An antibody Fv against a Rhizobiaceae DUF982 protein

An arginine at the end of a helix marks the centre of this site on a DUF982 domain-containing protein from Rhizobiaceae. It offers a binder a positive charge, a long stem to pack against and an accessible backbone. A leucine precedes it, and a loop carrying a proline follows.

Target sequence: MHSFWWDKSVQLELGNAGKYRDVKSTREAVECLMLRWPHQDGRALAAAKRVCLQALEGKVKTEKARRAFIKAAEEAHLSIRSQ

Starting Fv: VH: QVQLVQSGAEVKKPGASVKVSCKASGYTFTDYVIHWVRQAPGQGLEWMGYILPNVGLTKYHQNFKDRVTMTRDTSISTAYMELSRLRSDDTAVYYCARLLVNDPLGQYRSYWGQGTTVTVSS VL: DIVMSQSPSSLSASVGDRVTITCKSSQSLDLGIFDNSYLAWYQQKPGKSPKLLIYWGSSRASGVPDRFSGSGSGTDFTLTISSLQPEDFATYYCQQWDDGITFGQGTKLEIK

Predicted structure:
């Protein structure tokens, strides 16, 4: 199973305040979305789950998965940093 | 309605393998993670790992990583857990589960299989 | 692994009693700026599968009576049953899902 690495990671404040998780791949994004997300309802979350799974299947590019992940983080009011 | 139905009880000798099945119904099988959890007699719950059936993505607890294989067959909505090189302390009830699943009203619930008793004895 | 320690290991109580069970984690389970914690409570009766009671530290799962409440944050969490009913005699487990999944060792609640 490939991890589908991203060209740029997404640093996501998920967990203790001021601590960032470094999400470097679609596999890591799926783990966050499926298992650790603060609210399991939301249109951007649902879209991100679908797009990330399609990317793991090779049906869409990993860049699309990364962008969908960022939109889900914004919907959930999670702090994100790119770079 | 969501159901997880597991295969029947198994009696095994040390060194053998066991493969437990978990047939899912009432939901889109490929969209949700299936966890495997075991419980030895008189003991607590022990998480073994999960599988995401869509692409077969797995994560195993370190205690089982070398002996467990989790698979699925999406054509029959069935997840599998295989544990090899069995020893007597693997005697337990093995559960498949969907944990912390959002319902339509925004509240969470969990769905568990009925459990599969595996007895390992010489 | 995040270690989950429950207290007490067993407890005897009468119908109508107020009961508290505690759970301590080896690291904070807090979710950043949210009031949620990666902490759930389960009930398990003999011969049955576990049933979710509490999630996010304090939210009641679907169909769970309001006599069950969860509280706490950081590393310290409490499950409270405000007025014990005959059907509440069971074993209770806490669970974290911040990093992997671990369960507490369980607290067996018996009728006095």
């Amino acid at each position: 199973m490939h991890s589908f690495w991203w060209d740029k990671s997404v640093q996501l404040e998920l967990g203790n305040a001021g601590k960032y998780r470094d999400v470097k791949s679609t596999r890591e994004a799926v783990e966050c979305l499926m298992l650790r997300w603060p609210h399991q309802d939301g249109r951007a979350l649902a879209a991100a789950k679908r797009v990330c799974l399609q990317a793991l299947e090779g049906k869409v590019k990993t860049e699309k998965a990364r962008r969908a992940f960022i939109k889900a983080a914004e919907e959930a009011h999670l702090s994100i940093r790119s770079q | 309605q969501v159901q997880l139905v597991q295969s029947g009880a198994e009696v095994k000798k040390p060194g053998a393998s066991v493969k437990v099945s978990c047939k899912a119904s009432g939901y889109t099988f490929t969209d949700y993670v299936i966890h495997w959890v075991r419980q030895a007699p008189g003991q607590g719950l022990e998480w073994m790992g999960y599988i995401l059936p869509n692409v077969g993505l797995t994560k195993y607890h370190q205690n089982f990583k070398d002996r467990v294989t989790m698979t699925r067959d999406t054509s029959i909505s069935t997840a599998y857990m295989e544990l090899s090189r069995l020893r007597s302390d693997d005697t337990a009830v093995y559960y498949c589960a969907r944990l912390l699943v959002n319902d339509p009203l925004g509240q969470y619930r969990s769905y568990w299989g009925q459990g599969t008793t595996v007895t390992v004895s010489s | 692994d995040i270690v989950m320690s429950q207290s007490p290991s067993s407890l005897s109580a009468s119908v109508g009693d107020r009961v508290t069970i505690t759970c301590k984690s080896s690291q904070s389970l807090d979710l950043g700026i949210f009031d949620n914690s990666y902490l759930a409570w389960y009930q398990q009766k003999p011969g049955k599968s576990p049933k979710l009671l509490i999630y996010w530290g304090s939210s009641r799962a679907s169909g769970v009576p309001d006599r069950f409440s969860g509280s706490g944050s950081g590393t310290d969490f409490t499950l409270t049953i405000s007025s014990l009913q005959p059907e509440d005699f069971a074993t209770y487990y806490c669970q974290q899902w911040d990093d992997g999944i671990t369960f507490g060792q369980g607290t067996k609640l018996e009728i006095k």

Residues are numbered sequentially along each chain, without a standard antibody scheme. Every structure and effect here comes from a model's prediction and assessment of the interface, and none is measured.

In the starting design, the heavy chain meets the target's helices, mostly through CDR-H2, at R27, E31, L35, L53, L56 and E57. The light chain covers target L35, the central R36 and P38, and reaches R21 and the loop from L14 to N16. Each variant is made from and compared with the working design, the best so far, which at first is this Fv.

1. Light-chain W56I, in CDR-L2, makes the Fv far less likely to bind, by the model. The tryptophan rests against target P38, a common pairing in which a flat aromatic face covers a proline ring. With isoleucine, the model cannot place the Fv with confidence, so there are no new contacts to inspect. A smaller, branched side chain probably cannot supply the same surface, although it is also hydrophobic. W56 stays.

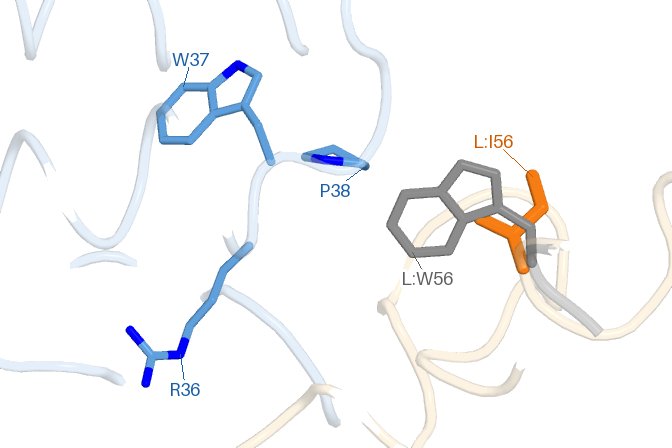
Light-chain W56I beside target R36, W37 and P38, with the old side chain in gray, the new one in orange and target residues in blue. In every panel, a dashed line is a polar contact in that particular model; a bond that most other predictions lack is treated as absent in the text.

2. With light-chain D98L, in CDR-L3, the variant is expected to be a much weaker binder. The aspartate forms a salt bridge with target R21, while its backbone hydrogen-bonds to target R36. Leucine has no charge to offer, and no reliable complex emerges. The starting design may depend on that charge pair, and the mutation is dropped.

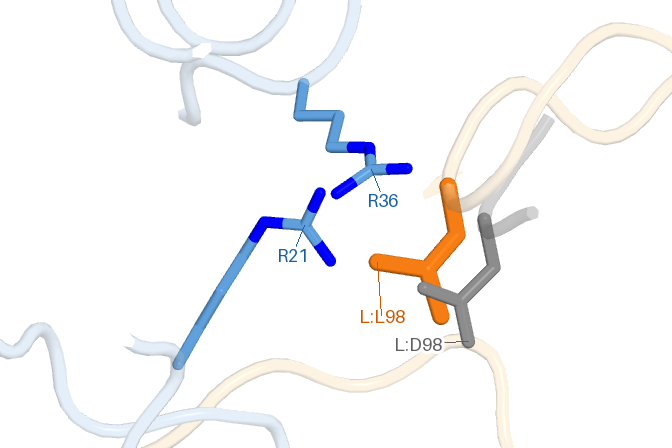
Light-chain D98L with target R21 and R36.

3. Light-chain Y38N, in CDR-L1, leaves the design far less likely to bind, by the model. The tyrosine both lies against target R36 and hydrogen-bonds to its backbone. The asparagine variant has no dependable predicted arrangement. Asparagine can form hydrogen bonds, but it is presumably too short to make this one and has no ring for packing. Y38 is retained.

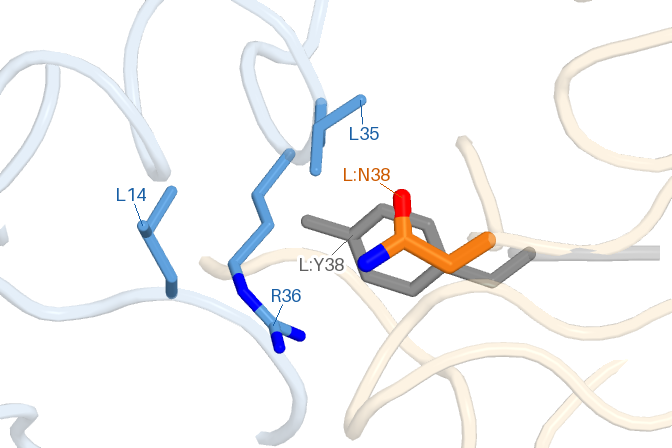
Light-chain Y38N near target L14, L35 and R36.

4. Heavy-chain N102S, in CDR-H3, is about as likely to bind as the working design, by the model. Asparagine only grazes target Q40, and serine does the same. Exchanging small polar side chains at so marginal a contact seems to matter little, and the working design keeps N102.

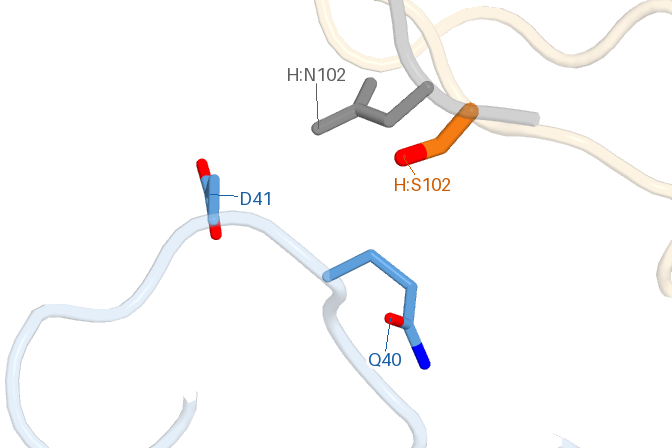
Heavy-chain N102S next to target Q40 and D41.

5. Light-chain N36K, in CDR-L1, is expected to give a stronger binder. The asparagine has no consistent contact with the target, whereas lysine donates a hydrogen bond to the backbone of target P38. Its extra length probably explains the gain, letting its amino group reach a carbonyl that asparagine cannot. Elsewhere, heavy-chain V55 loses its contact with target M1. K36 joins the working design.

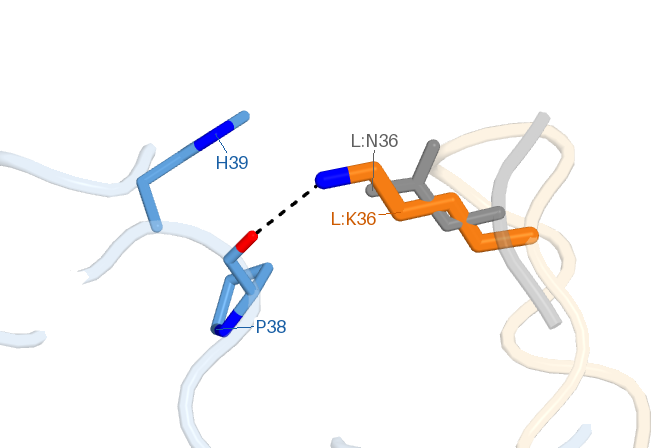
Light-chain N36K alongside target P38 and H39.

6. The variant carrying heavy-chain L57Y, in CDR-H2, is expected to be a weaker binder. Leucine and tyrosine both sit against target R27. The variant even picks up a hydrogen bond from heavy-chain N54 to target E57, one that comes and goes among these models. The contacts do not explain the decline, and L57 remains.

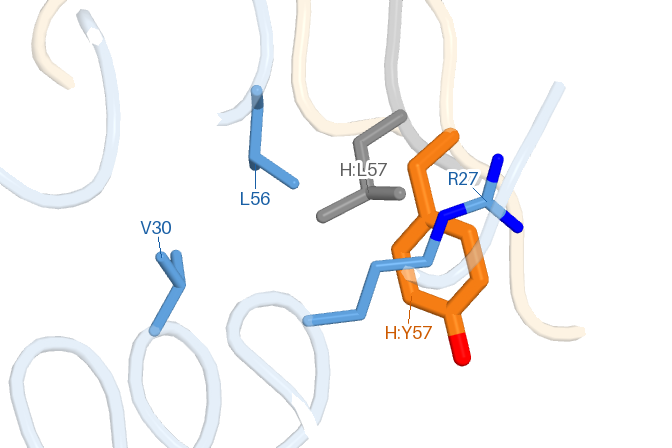
Heavy-chain L57Y among target R27, V30 and L56.

7. Heavy-chain K59H, also in CDR-H2, leaves the modelled likelihood of binding essentially unchanged. Lysine forms a salt bridge with target E31 but also lies near the positive charge of target R36. Histidine, shorter and mostly neutral, only brushes target R27 and E31. Losing an attraction and a repulsion together may roughly cancel out. The mutation is not carried forward.

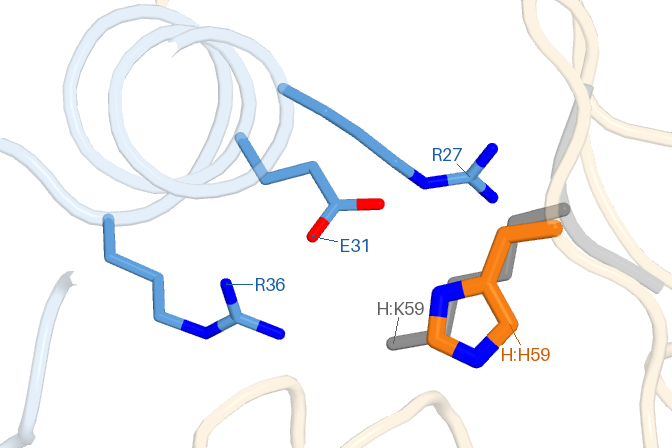
Heavy-chain K59H with target R27, E31 and R36.

8. With light-chain I101F, in CDR-L3, the Fv is more likely to bind, by the model. Isoleucine makes no lasting contact, but phenylalanine reaches target L35, which heavy-chain V33 and Y50 already touch. The larger ring plausibly completes a hydrophobic enclosure around that leucine. The bond from heavy-chain N54 to target E57 also appears, and light-chain W56 gains contact with target W37. The working design now carries K36 and F101 in its light chain.

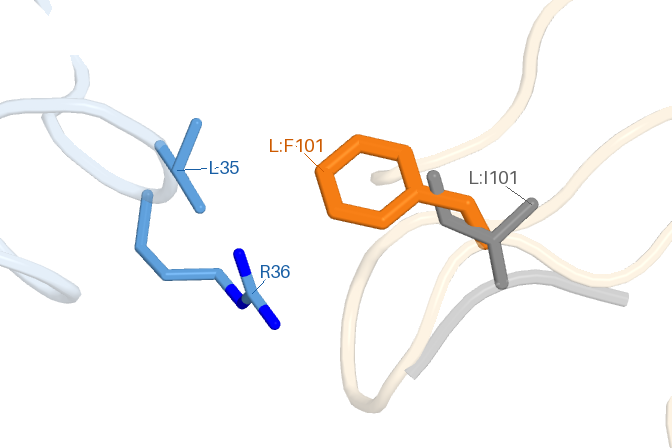
Light-chain I101F beside target L35 and R36.

9. Light-chain D98L, made this time in the updated working design, is expected to bind about equally well. The salt bridge to target R21 disappears, as does the contact between light-chain W56 and target W37. However, the backbone at position 98 still hydrogen-bonds to target R21 and R36. The same mutation is very costly in variant 2, so light-chain K36 and F101 together may provide enough support to make the salt bridge dispensable. A mutation's effect depends on its background. With no clear gain, D98 stays.

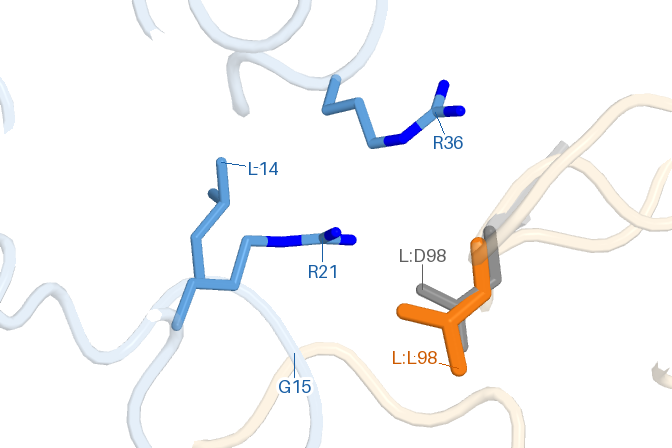
Light-chain D98L with target L14, G15, R21 and R36.

10. A much weaker binder is expected from heavy-chain Y50R, in CDR-H2. The tyrosine hydrogen-bonds to target E31 and lays its ring against target L35. Arginine could in principle pair with the glutamate, yet the model finds no convincing way to dock this variant. A flexible, charged side chain is probably a poor substitute for a ring beside the leucine, and target R36 may repel it. Y50 is kept.

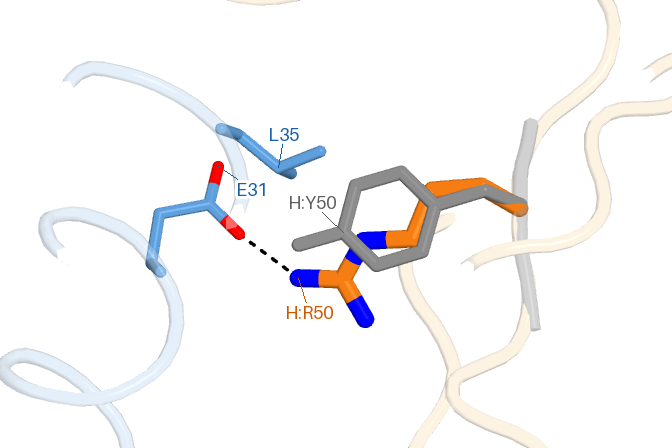
Heavy-chain Y50R near target E31 and L35.

11. Light-chain Y38N, repeated in the current background, is again far less likely to bind, by the model. This time the contacts can be read: asparagine scarcely reaches target R36, and both the tyrosine's packing and its hydrogen bond to the target backbone are gone. Heavy-chain N54 also loses its bond to target E57. This supports the argument from reach in variant 3, and the mutation is set aside.

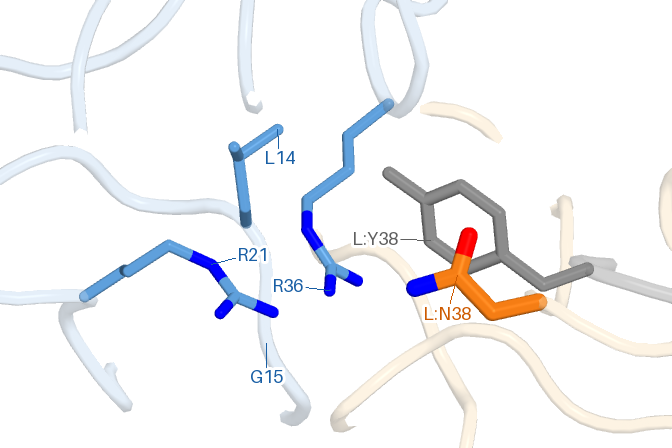
Light-chain Y38N among target L14, G15, R21 and R36.

12. Light-chain Y38S is expected to make a far weaker binder. Serine keeps a hydroxyl but holds it much closer to the main chain, and the predicted complex is too uncertain to interpret. Taken with the asparagine variants, this suggests that polarity alone is insufficient. The ring seems to be needed both to cover target R36 and to carry the hydroxyl to its backbone. The tyrosine stays.

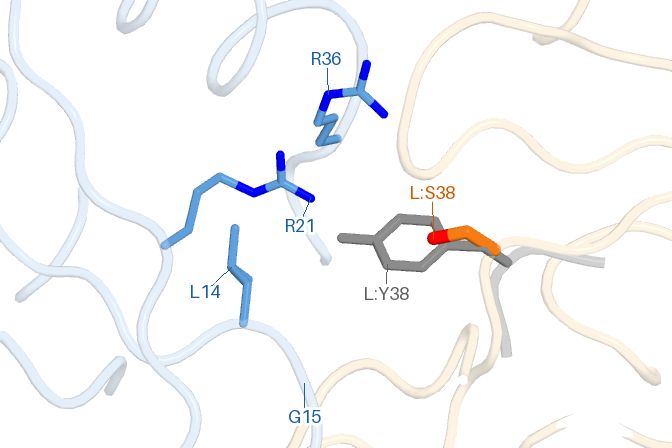
Light-chain Y38S with target L14, G15, R21 and R36.

13. By the model, light-chain L31G, in CDR-L1, makes binding less likely. Leucine spans target L14 and P38, linking two loops, whereas glycine only skims target L14 and G15. Contacts from heavy-chain N54 to target E57 and from light-chain W56 to target W37 also vanish. Lost hydrophobic packing is the likely cause, and glycine may loosen the CDR as well. L31 is retained.

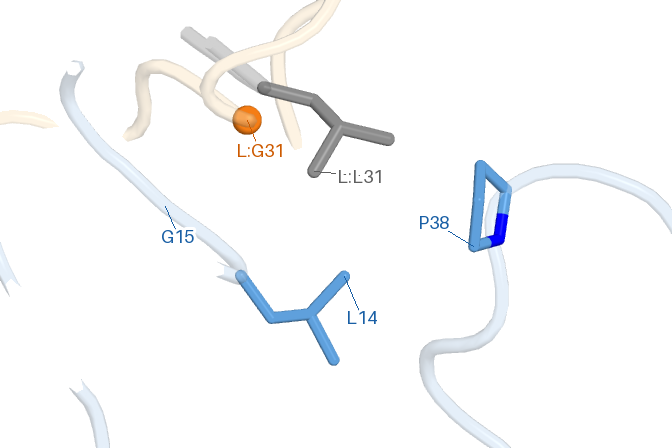
Light-chain L31G next to target L14, G15 and P38.

14. Heavy-chain V55N, in CDR-H2, yields a variant that is much less likely to bind, by the model. Valine nestles against target L56 and E57 at the end of a helix. No trustworthy placement is found with asparagine. The two side chains are similar in size, so the trouble may be the cost of burying a polar amide against a leucine. The working design keeps V55.

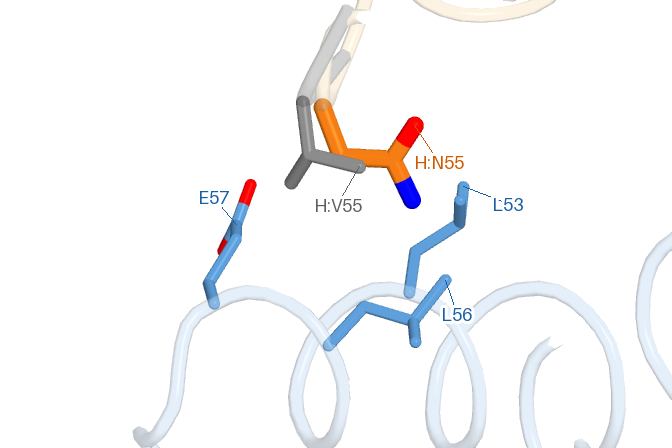
Heavy-chain V55N, laid onto the earlier design's pose, with target L53, L56 and E57.

15. With light-chain D98Y, in CDR-L3, the Fv is expected to be a stronger binder. Tyrosine gives up the salt bridge but preserves the backbone hydrogen bonds to target R21 and R36. It also lies across target G15 and N16 and hydrogen-bonds to the N16 backbone. Light-chain S28 and D30 gain backbone hydrogen bonds to that same asparagine, and heavy-chain L57 meets target M1, while light-chain W56 loses target W37. Since leucine brings no gain in this background, the benefit probably comes from engaging the loop rather than removing the charge. Y98 is adopted.

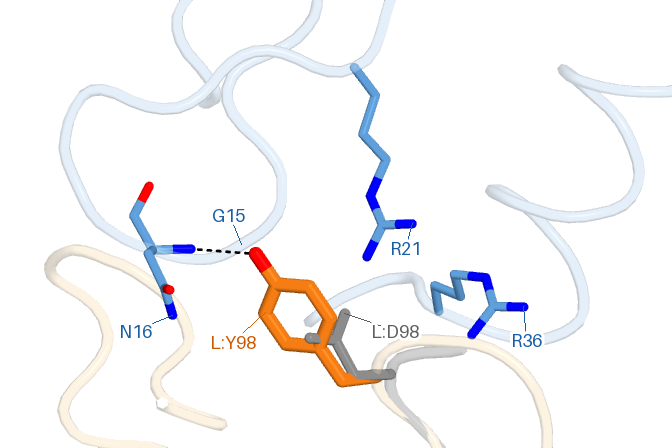
Light-chain D98Y beside target G15, N16, R21 and R36.

The best design overall is variant 15, which combines light-chain N36K, I101F and D98Y with an unchanged heavy chain. By the model, it is far more likely to bind than the starting Fv, and its interface is predicted with confidence.

Final Fv: VH: QVQLVQSGAEVKKPGASVKVSCKASGYTFTDYVIHWVRQAPGQGLEWMGYILPNVGLTKYHQNFKDRVTMTRDTSISTAYMELSRLRSDDTAVYYCARLLVNDPLGQYRSYWGQGTTVTVSS VL: DIVMSQSPSSLSASVGDRVTITCKSSQSLDLGIFDKSYLAWYQQKPGKSPKLLIYWGSSRASGVPDRFSGSGSGTDFTLTISSLQPEDFATYYCQQWYDGFTFGQGTKLEIK

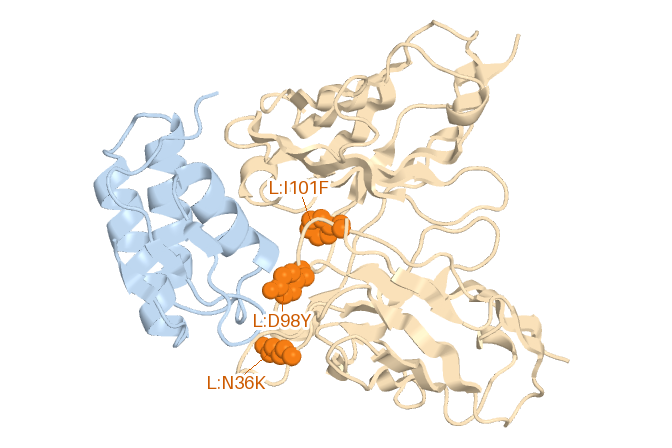
The whole final complex, with the target in pale blue, the binder in pale orange and the side chains that differ from the start as orange spheres.

The predictions favor a binder that covers the target's L35 to P38 stretch with aromatic rings while hydrogen-bonding to its backbone. In the light chain, that means tyrosine at 38 against target R36, tryptophan at 56 against target P38, phenylalanine at 101 against target L35, and a long donor such as lysine at 36. Heavy-chain Y50 adds another ring at target L35 and a hydrogen bond to target E31.

Around this core, the model prefers aliphatic side chains at light-chain 31 and heavy-chain 55 and 57, and a tyrosine at light-chain 98 to engage target G15 and N16. Heavy-chain 59 and 102 tolerate the substitutions tried, while the salt bridge to target R21 appears expendable only with support elsewhere. The predictions argue against shrinking the core aromatics, removing the light-chain L31 side chain, or placing arginine at heavy-chain 50, asparagine at heavy-chain 55 or tyrosine at heavy-chain 57.